# Fitting a minibinder to an acidic loop and its neighbouring strands

How does a helical protein grip a surface made largely of carboxylates and exposed backbone, with only a modest hydrophobic patch? Polar groups are comfortable in water, so a binder that covers them generally has to replace the hydrogen bonds it takes away. This is the problem posed by a site on a CSD domain-containing protein from Streptomyces, approached here with an 85-residue minibinder. Every complex described is a computed model, and every binding outcome is a prediction rather than a measurement.

Target sequence: MTEQRREGIVDWWDRERGYGFIVPFGDTDQIYVEASALEGTHVLSCEQHVSFLLQFTEGRFQARSVRP

Starting binder: SIEAELARLQYLLEVVEVFYARFQVQVVEEEAELLRRVGNPDDSPEYRAFRAKNRRRARNLRRQIRYLRRAIREHKRRHGLPPDN

The target presents a loop running from Phe25 to Asp29, beside strands that carry Ile9, Val23, His49 and the acidic Glu7, Asp11 and Glu47. The binder meets it mainly with helix 2, supported by helix 1. Each candidate makes a single change to the running best, which is initially the starting binder, and is compared with it.

## Helix 2 along the loop and the acidic strands

The first candidate carries L61F. In the starting binder, Leu61 on helix 2 rests against Thr28 of the target loop. Our model estimates that L61F leaves binding about the same, so leucine stays. The phenylalanine keeps the Thr28 contact and also reaches the target's Gly26. The position seems to have room for a larger hydrophobic group, although the added surface brings no evident benefit.

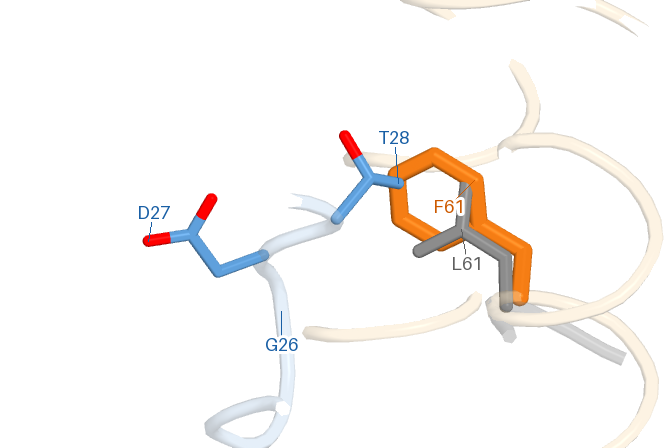
L61F beside target Gly26, Asp27 and Thr28, with the old side chain in gray, the new one in orange and the target's residues in blue. In every panel, a dashed line is a polar contact in that particular model; some don't hold up in repeat predictions, and the text doesn't count them.

R63K alters a helix 2 arginine that forms salt bridges with the target's Asp11 and Glu47 and also lies against Glu47. In a word, the prediction for R63K is neutral, and arginine is retained. Lysine still pairs with Asp11 and touches Glu47, but no longer forms a salt bridge with the latter. That loss may matter little because the binder's Arg66 also offers Glu47 a positive partner.

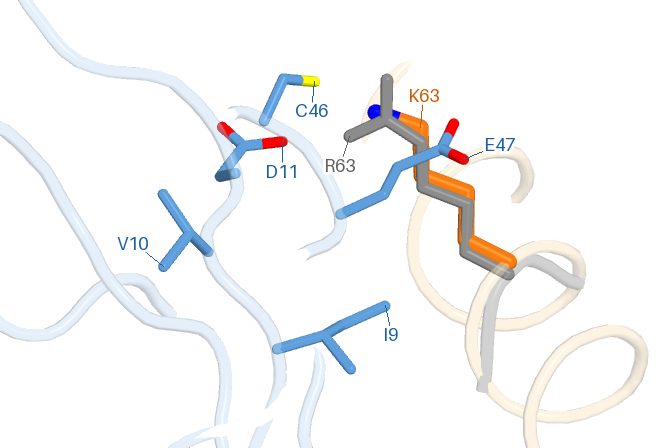
R63K with target Ile9, Asp11, Cys46 and Glu47.

Next comes Q64Y. The binder's Gln64, on helix 2, sits against target Phe25 and hydrogen-bonds to the backbone of Pro24, Gly26 and Asp27. Predicted affinity with Q64Y shows a decline from the running best, and the change is dropped. The model cannot place this candidate reliably, so its contacts are unknown. A reasonable inference is that glutamine's slim amide, both a donor and an acceptor, matches the loop backbone in a way that a bulky phenol cannot.

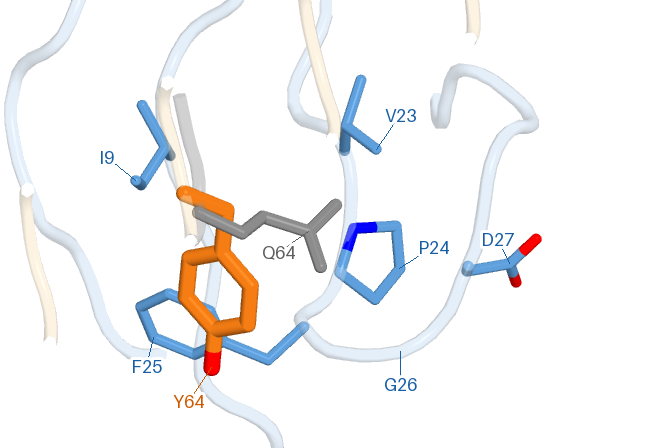
Q64Y, laid onto the earlier design's pose, with target Ile9 and Val23 through Asp27.

R57M replaces a helix 2 arginine that leans on the target's Thr28. As long as R57M is included, the binder is expected to underperform the running best, so Arg57 remains. Again there is no trustworthy pose to inspect. Methionine is long and flexible but uncharged, which suggests that positive charge is useful beside this acidic loop.

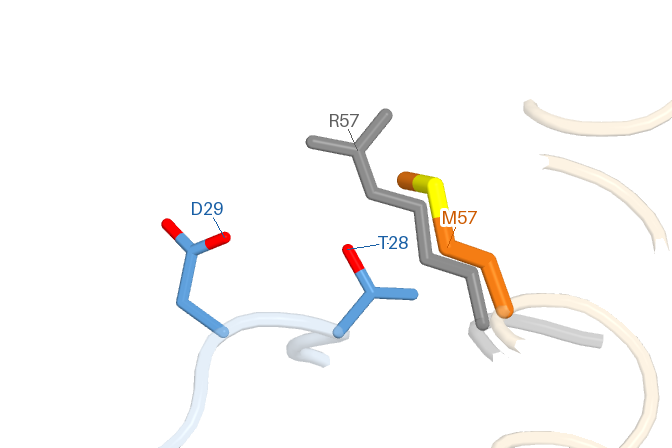
R57M near target Thr28 and Asp29.

One residue earlier in the binder, R56T changes an arginine that only grazes the target's Asp11 and Gln30. The model estimates essentially no effect on binding, and the change is not kept. Threonine makes no lasting contact with the target, while the binder's Asn60 gains a hydrogen bond to the backbone of target Thr28. Arg56 probably contributes little to begin with: neighbouring arginines on a helix point in different directions and can have very different roles.

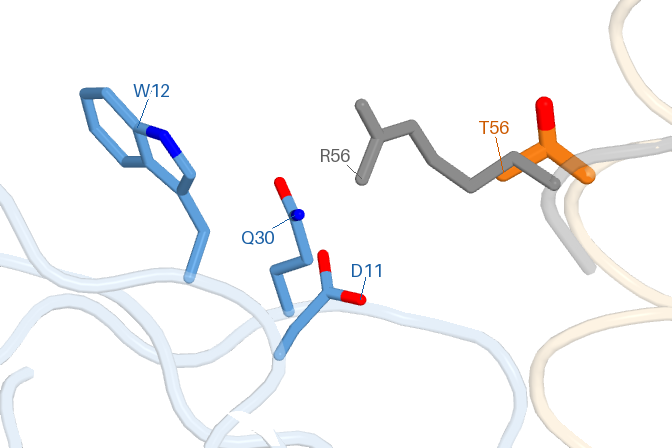
R56T with target Asp11, Trp12 and Gln30.

## Helix 1 beside the target's Phe25 and Gly26

F19E changes helix 1, where the binder's Phe19 lies over the target's Gly26 and Thr28. Summed up briefly, the prediction is far better, and this candidate becomes the running best. Glu19 touches only Gly26, and the binder's Asn60 gains a hydrogen bond to the Thr28 backbone. That bond also appears with R56T, without benefit, and the glutamate forms no salt bridge, so the contacts do not readily explain so large a gain. Perhaps a bulky aromatic ring fits poorly against this polar stretch of loop, and removing it lets the helices settle.

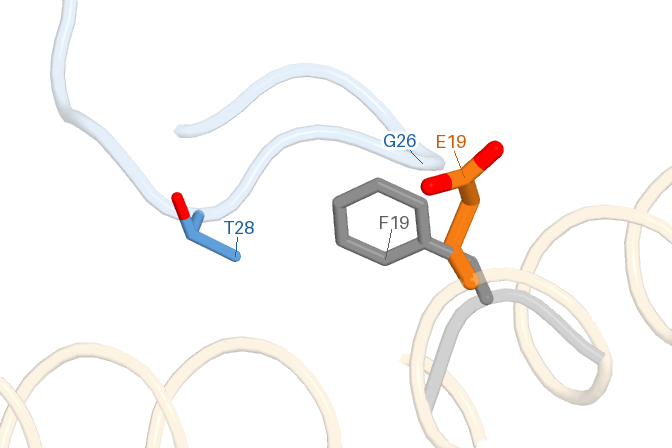
F19E beside target Gly26 and Thr28.

With Glu19 in place, V16S changes a valine about one turn earlier on helix 1, where it contacts the target's Phe25. Predicted affinity shows no real departure from the running best, so valine stays. Serine gives up the contact with the ring and hydrogen-bonds to the backbone of target Gly26. The two small side chains seem to offer different interactions of similar worth.

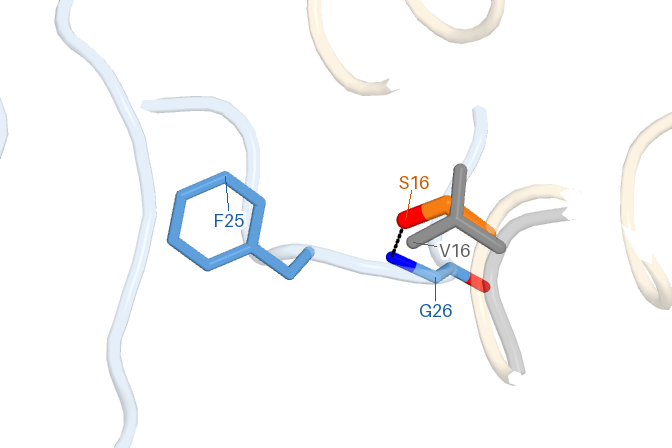
V16S beside target Phe25 and Gly26.

V16M exchanges the same valine, with its contact to target Phe25, for methionine. With this change present, the binder is predicted to fall far short of the running best, and the candidate is set aside. Met16 merely brushes the target's Gly26, and the disruption spreads: binder Leu12 leaves target Phe25, binder Glu19 leaves Gly26, and binder Tyr67 loses its hydrogen bond to target His49. Since valine and serine both fit, the likely trouble is length, with methionine wedging the surfaces apart.

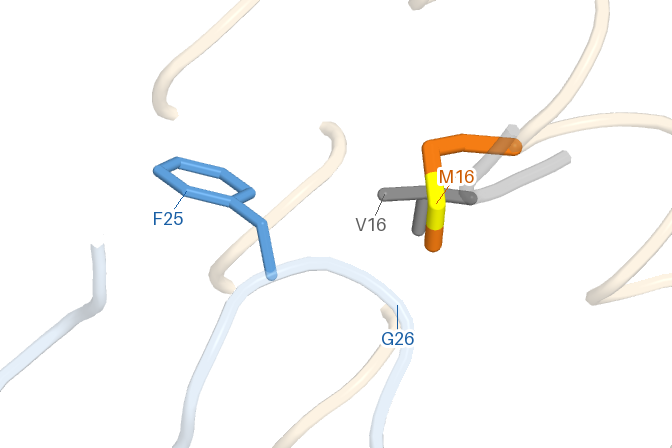
V16M beside target Phe25 and Gly26.

## The patch around the target's Ile9 and His49

Y67H concerns a helix 2 tyrosine that nestles against the target's Ile9, Phe25 and His49 and hydrogen-bonds to His49. Our model estimates that Y67H boosts binding, and it joins Glu19 in the running best. Histidine touches the same residues and keeps the hydrogen bond, so the contacts alone do not account for the improvement. Its smaller ring may fit this partly hydrophobic, partly polar patch more comfortably.

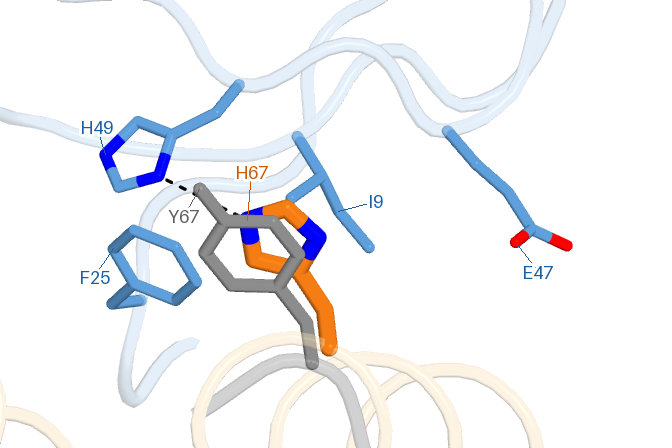
Y67H among target Ile9, Phe25, Glu47 and His49.

## The flanks of the target loop and the periphery

E19K reverses the charge of the binder's Glu19, which rests on target Gly26. The predicted verdict, in a word, is neutral, and glutamate is retained. Lysine makes the same contact with Gly26. When opposite charges perform alike, the sign of the charge probably matters little, which supports the idea that F19E helps by removing the aromatic ring.

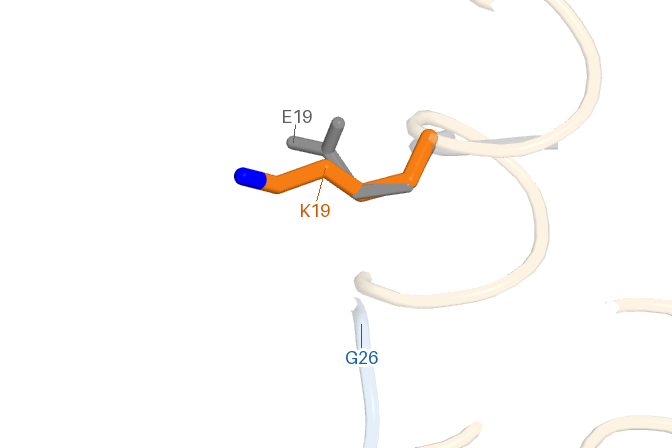
E19K next to target Gly26.

R57W returns to helix 2. In the running best, the binder's Arg57 lies against target Thr28 and now also forms a salt bridge with Asp29. Computed affinity with R57W shows a steep decline, and the change is discarded. Tryptophan preserves the Thr28 contact but cannot supply the salt bridge, and the binder's Asn60 loses both its contact with target Val23 and its hydrogen bond to the Thr28 backbone. The arginine may therefore help hold this part of the helix in position.

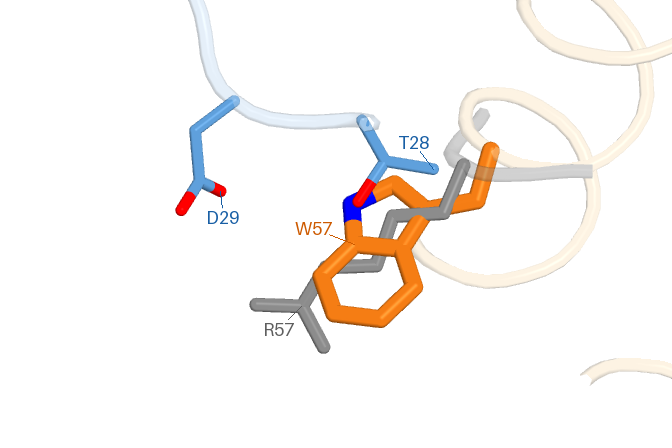
R57W near target Thr28 and Asp29.

D42E lengthens an acidic side chain in a binder loop, where Asp42 has no persistent contact with the target. A binder carrying D42E is expected to track the running best closely, and aspartate stays. Glu42 does not engage the target either, so this conservative change presumably lies too far from the interface to matter.

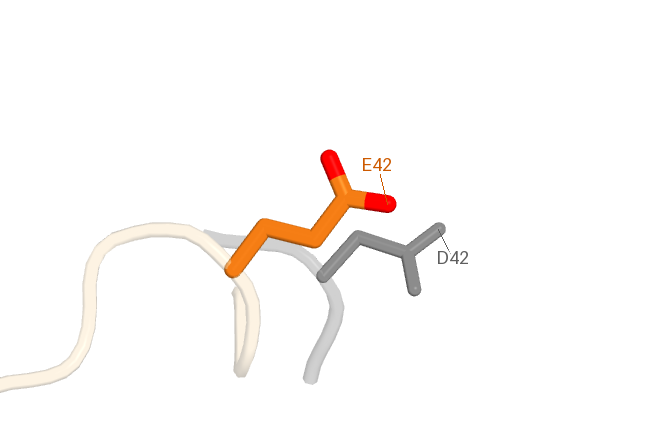
D42E in the binder, with no target residue close enough to be drawn.

R57V puts a short, branched side chain in place of the binder's Arg57, the partner of target Thr28 and Asp29. The model estimates that this greatly diminishes binding, so arginine is kept. Valine still touches Thr28, but the salt bridge is gone, as is the hydrogen bond from binder Asn60 to the Thr28 backbone. Methionine, tryptophan and valine differ widely in shape and all fare worse here, which points to the missing charged group as the common cause.

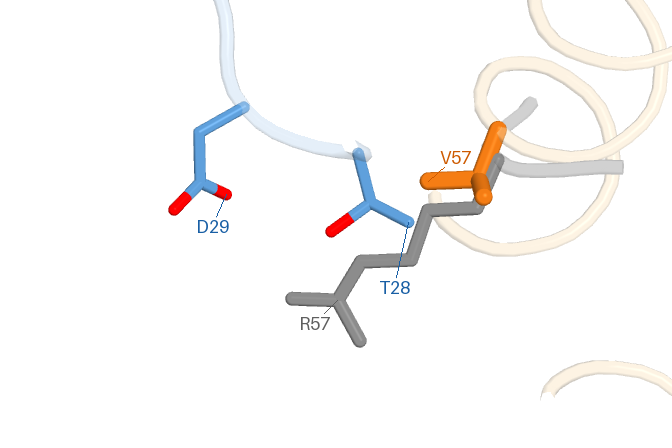
R57V near target Thr28 and Asp29.

L61S makes the binder's Leu61, which sits against target Thr28, small and polar. The one-word prediction is worse, and leucine remains. Serine only skims the target's Asp27 and Thr28, and a new hydrogen bond from binder Gln64 to the backbone of target Val23 evidently does not compensate. Read alongside L61F, this suggests that position 61 needs enough hydrophobic bulk to reach Thr28.

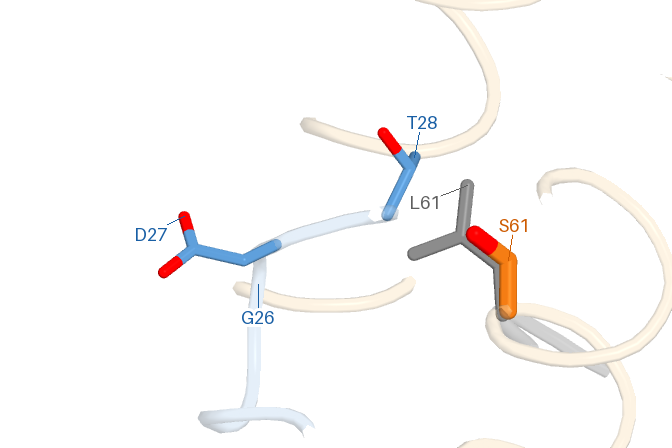
L61S beside target Gly26, Asp27 and Thr28.

E19S places serine on helix 1, replacing the glutamate that touches target Gly26. Predicted affinity improves over the running best, and the change is carried forward with His67. Ser19 stays against Gly26 and adds a hydrogen bond to its backbone. Glycine has no side chain to shield that backbone, and a short hydroxyl-bearing residue can reach it with little loss of flexibility. This may explain why serine ranks above the long glutamate and lysine, and the bulky phenylalanine ranks lowest.

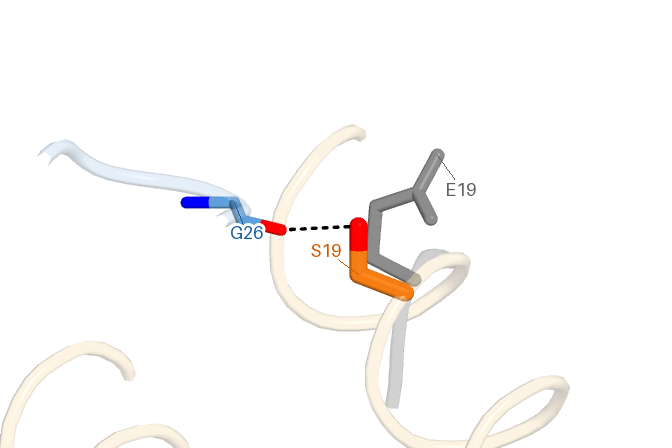
E19S next to target Gly26.

R8F changes an arginine early in helix 1 that forms a salt bridge with the target's Glu7. With R8F included, predicted binding stays close to that of the running best, so Arg8 is retained. Phenylalanine lies against Glu7 instead of pairing with its charge. Either the new contact offsets the loss, or this salt bridge is worth little, as is common where water competes for the charges.

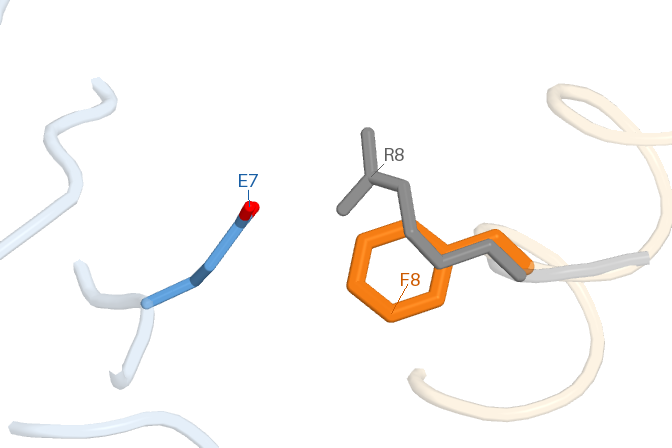
R8F next to target Glu7.

## The interface as a whole

The best design overall is the candidate made by E19S. It differs from the starting binder by F19S and Y67H, its interface is modelled with confidence, and it is predicted to bind far better than the start.

Final binder: SIEAELARLQYLLEVVEVSYARFQVQVVEEEAELLRRVGNPDDSPEYRAFRAKNRRRARNLRRQIRHLRRAIREHKRRHGLPPDN

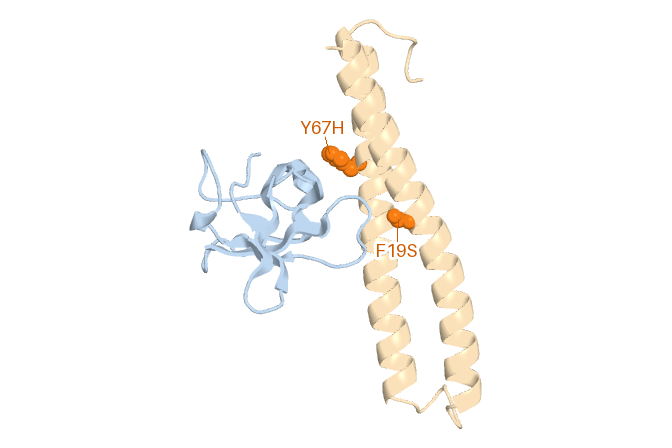
The whole final complex, with the target in pale blue, the binder in pale orange and the side chains changed by F19S and Y67H as orange spheres.

The predictions favor a binder that meets the target loop's backbone with compact polar groups. Binder Gln64 hydrogen-bonds to target Gly26 and Asp27, binder Ser19 to Gly26, and binder Asn60 to Thr28. Around these bonds, the binder's Leu12, Val16 and Leu68 cover target Phe25. Binder position 67 does better with histidine than tyrosine against target Ile9, Phe25 and His49, and position 61 suits a sizeable hydrophobic residue, either leucine or phenylalanine.

Among the charges, the predictions most clearly favor binder Arg57 opposite target Asp29. The binder's Arg59, Arg63 and Arg66 complement target Asp11 and Glu47, with lysine acceptable at 63, while binder positions 8, 42 and 56 tolerate the changes tried. The choices to avoid in the binder are a bulky aromatic ring at 19 or 64, a long side chain such as methionine at 16, a small polar residue at 61, and a hydrophobic replacement for Arg57.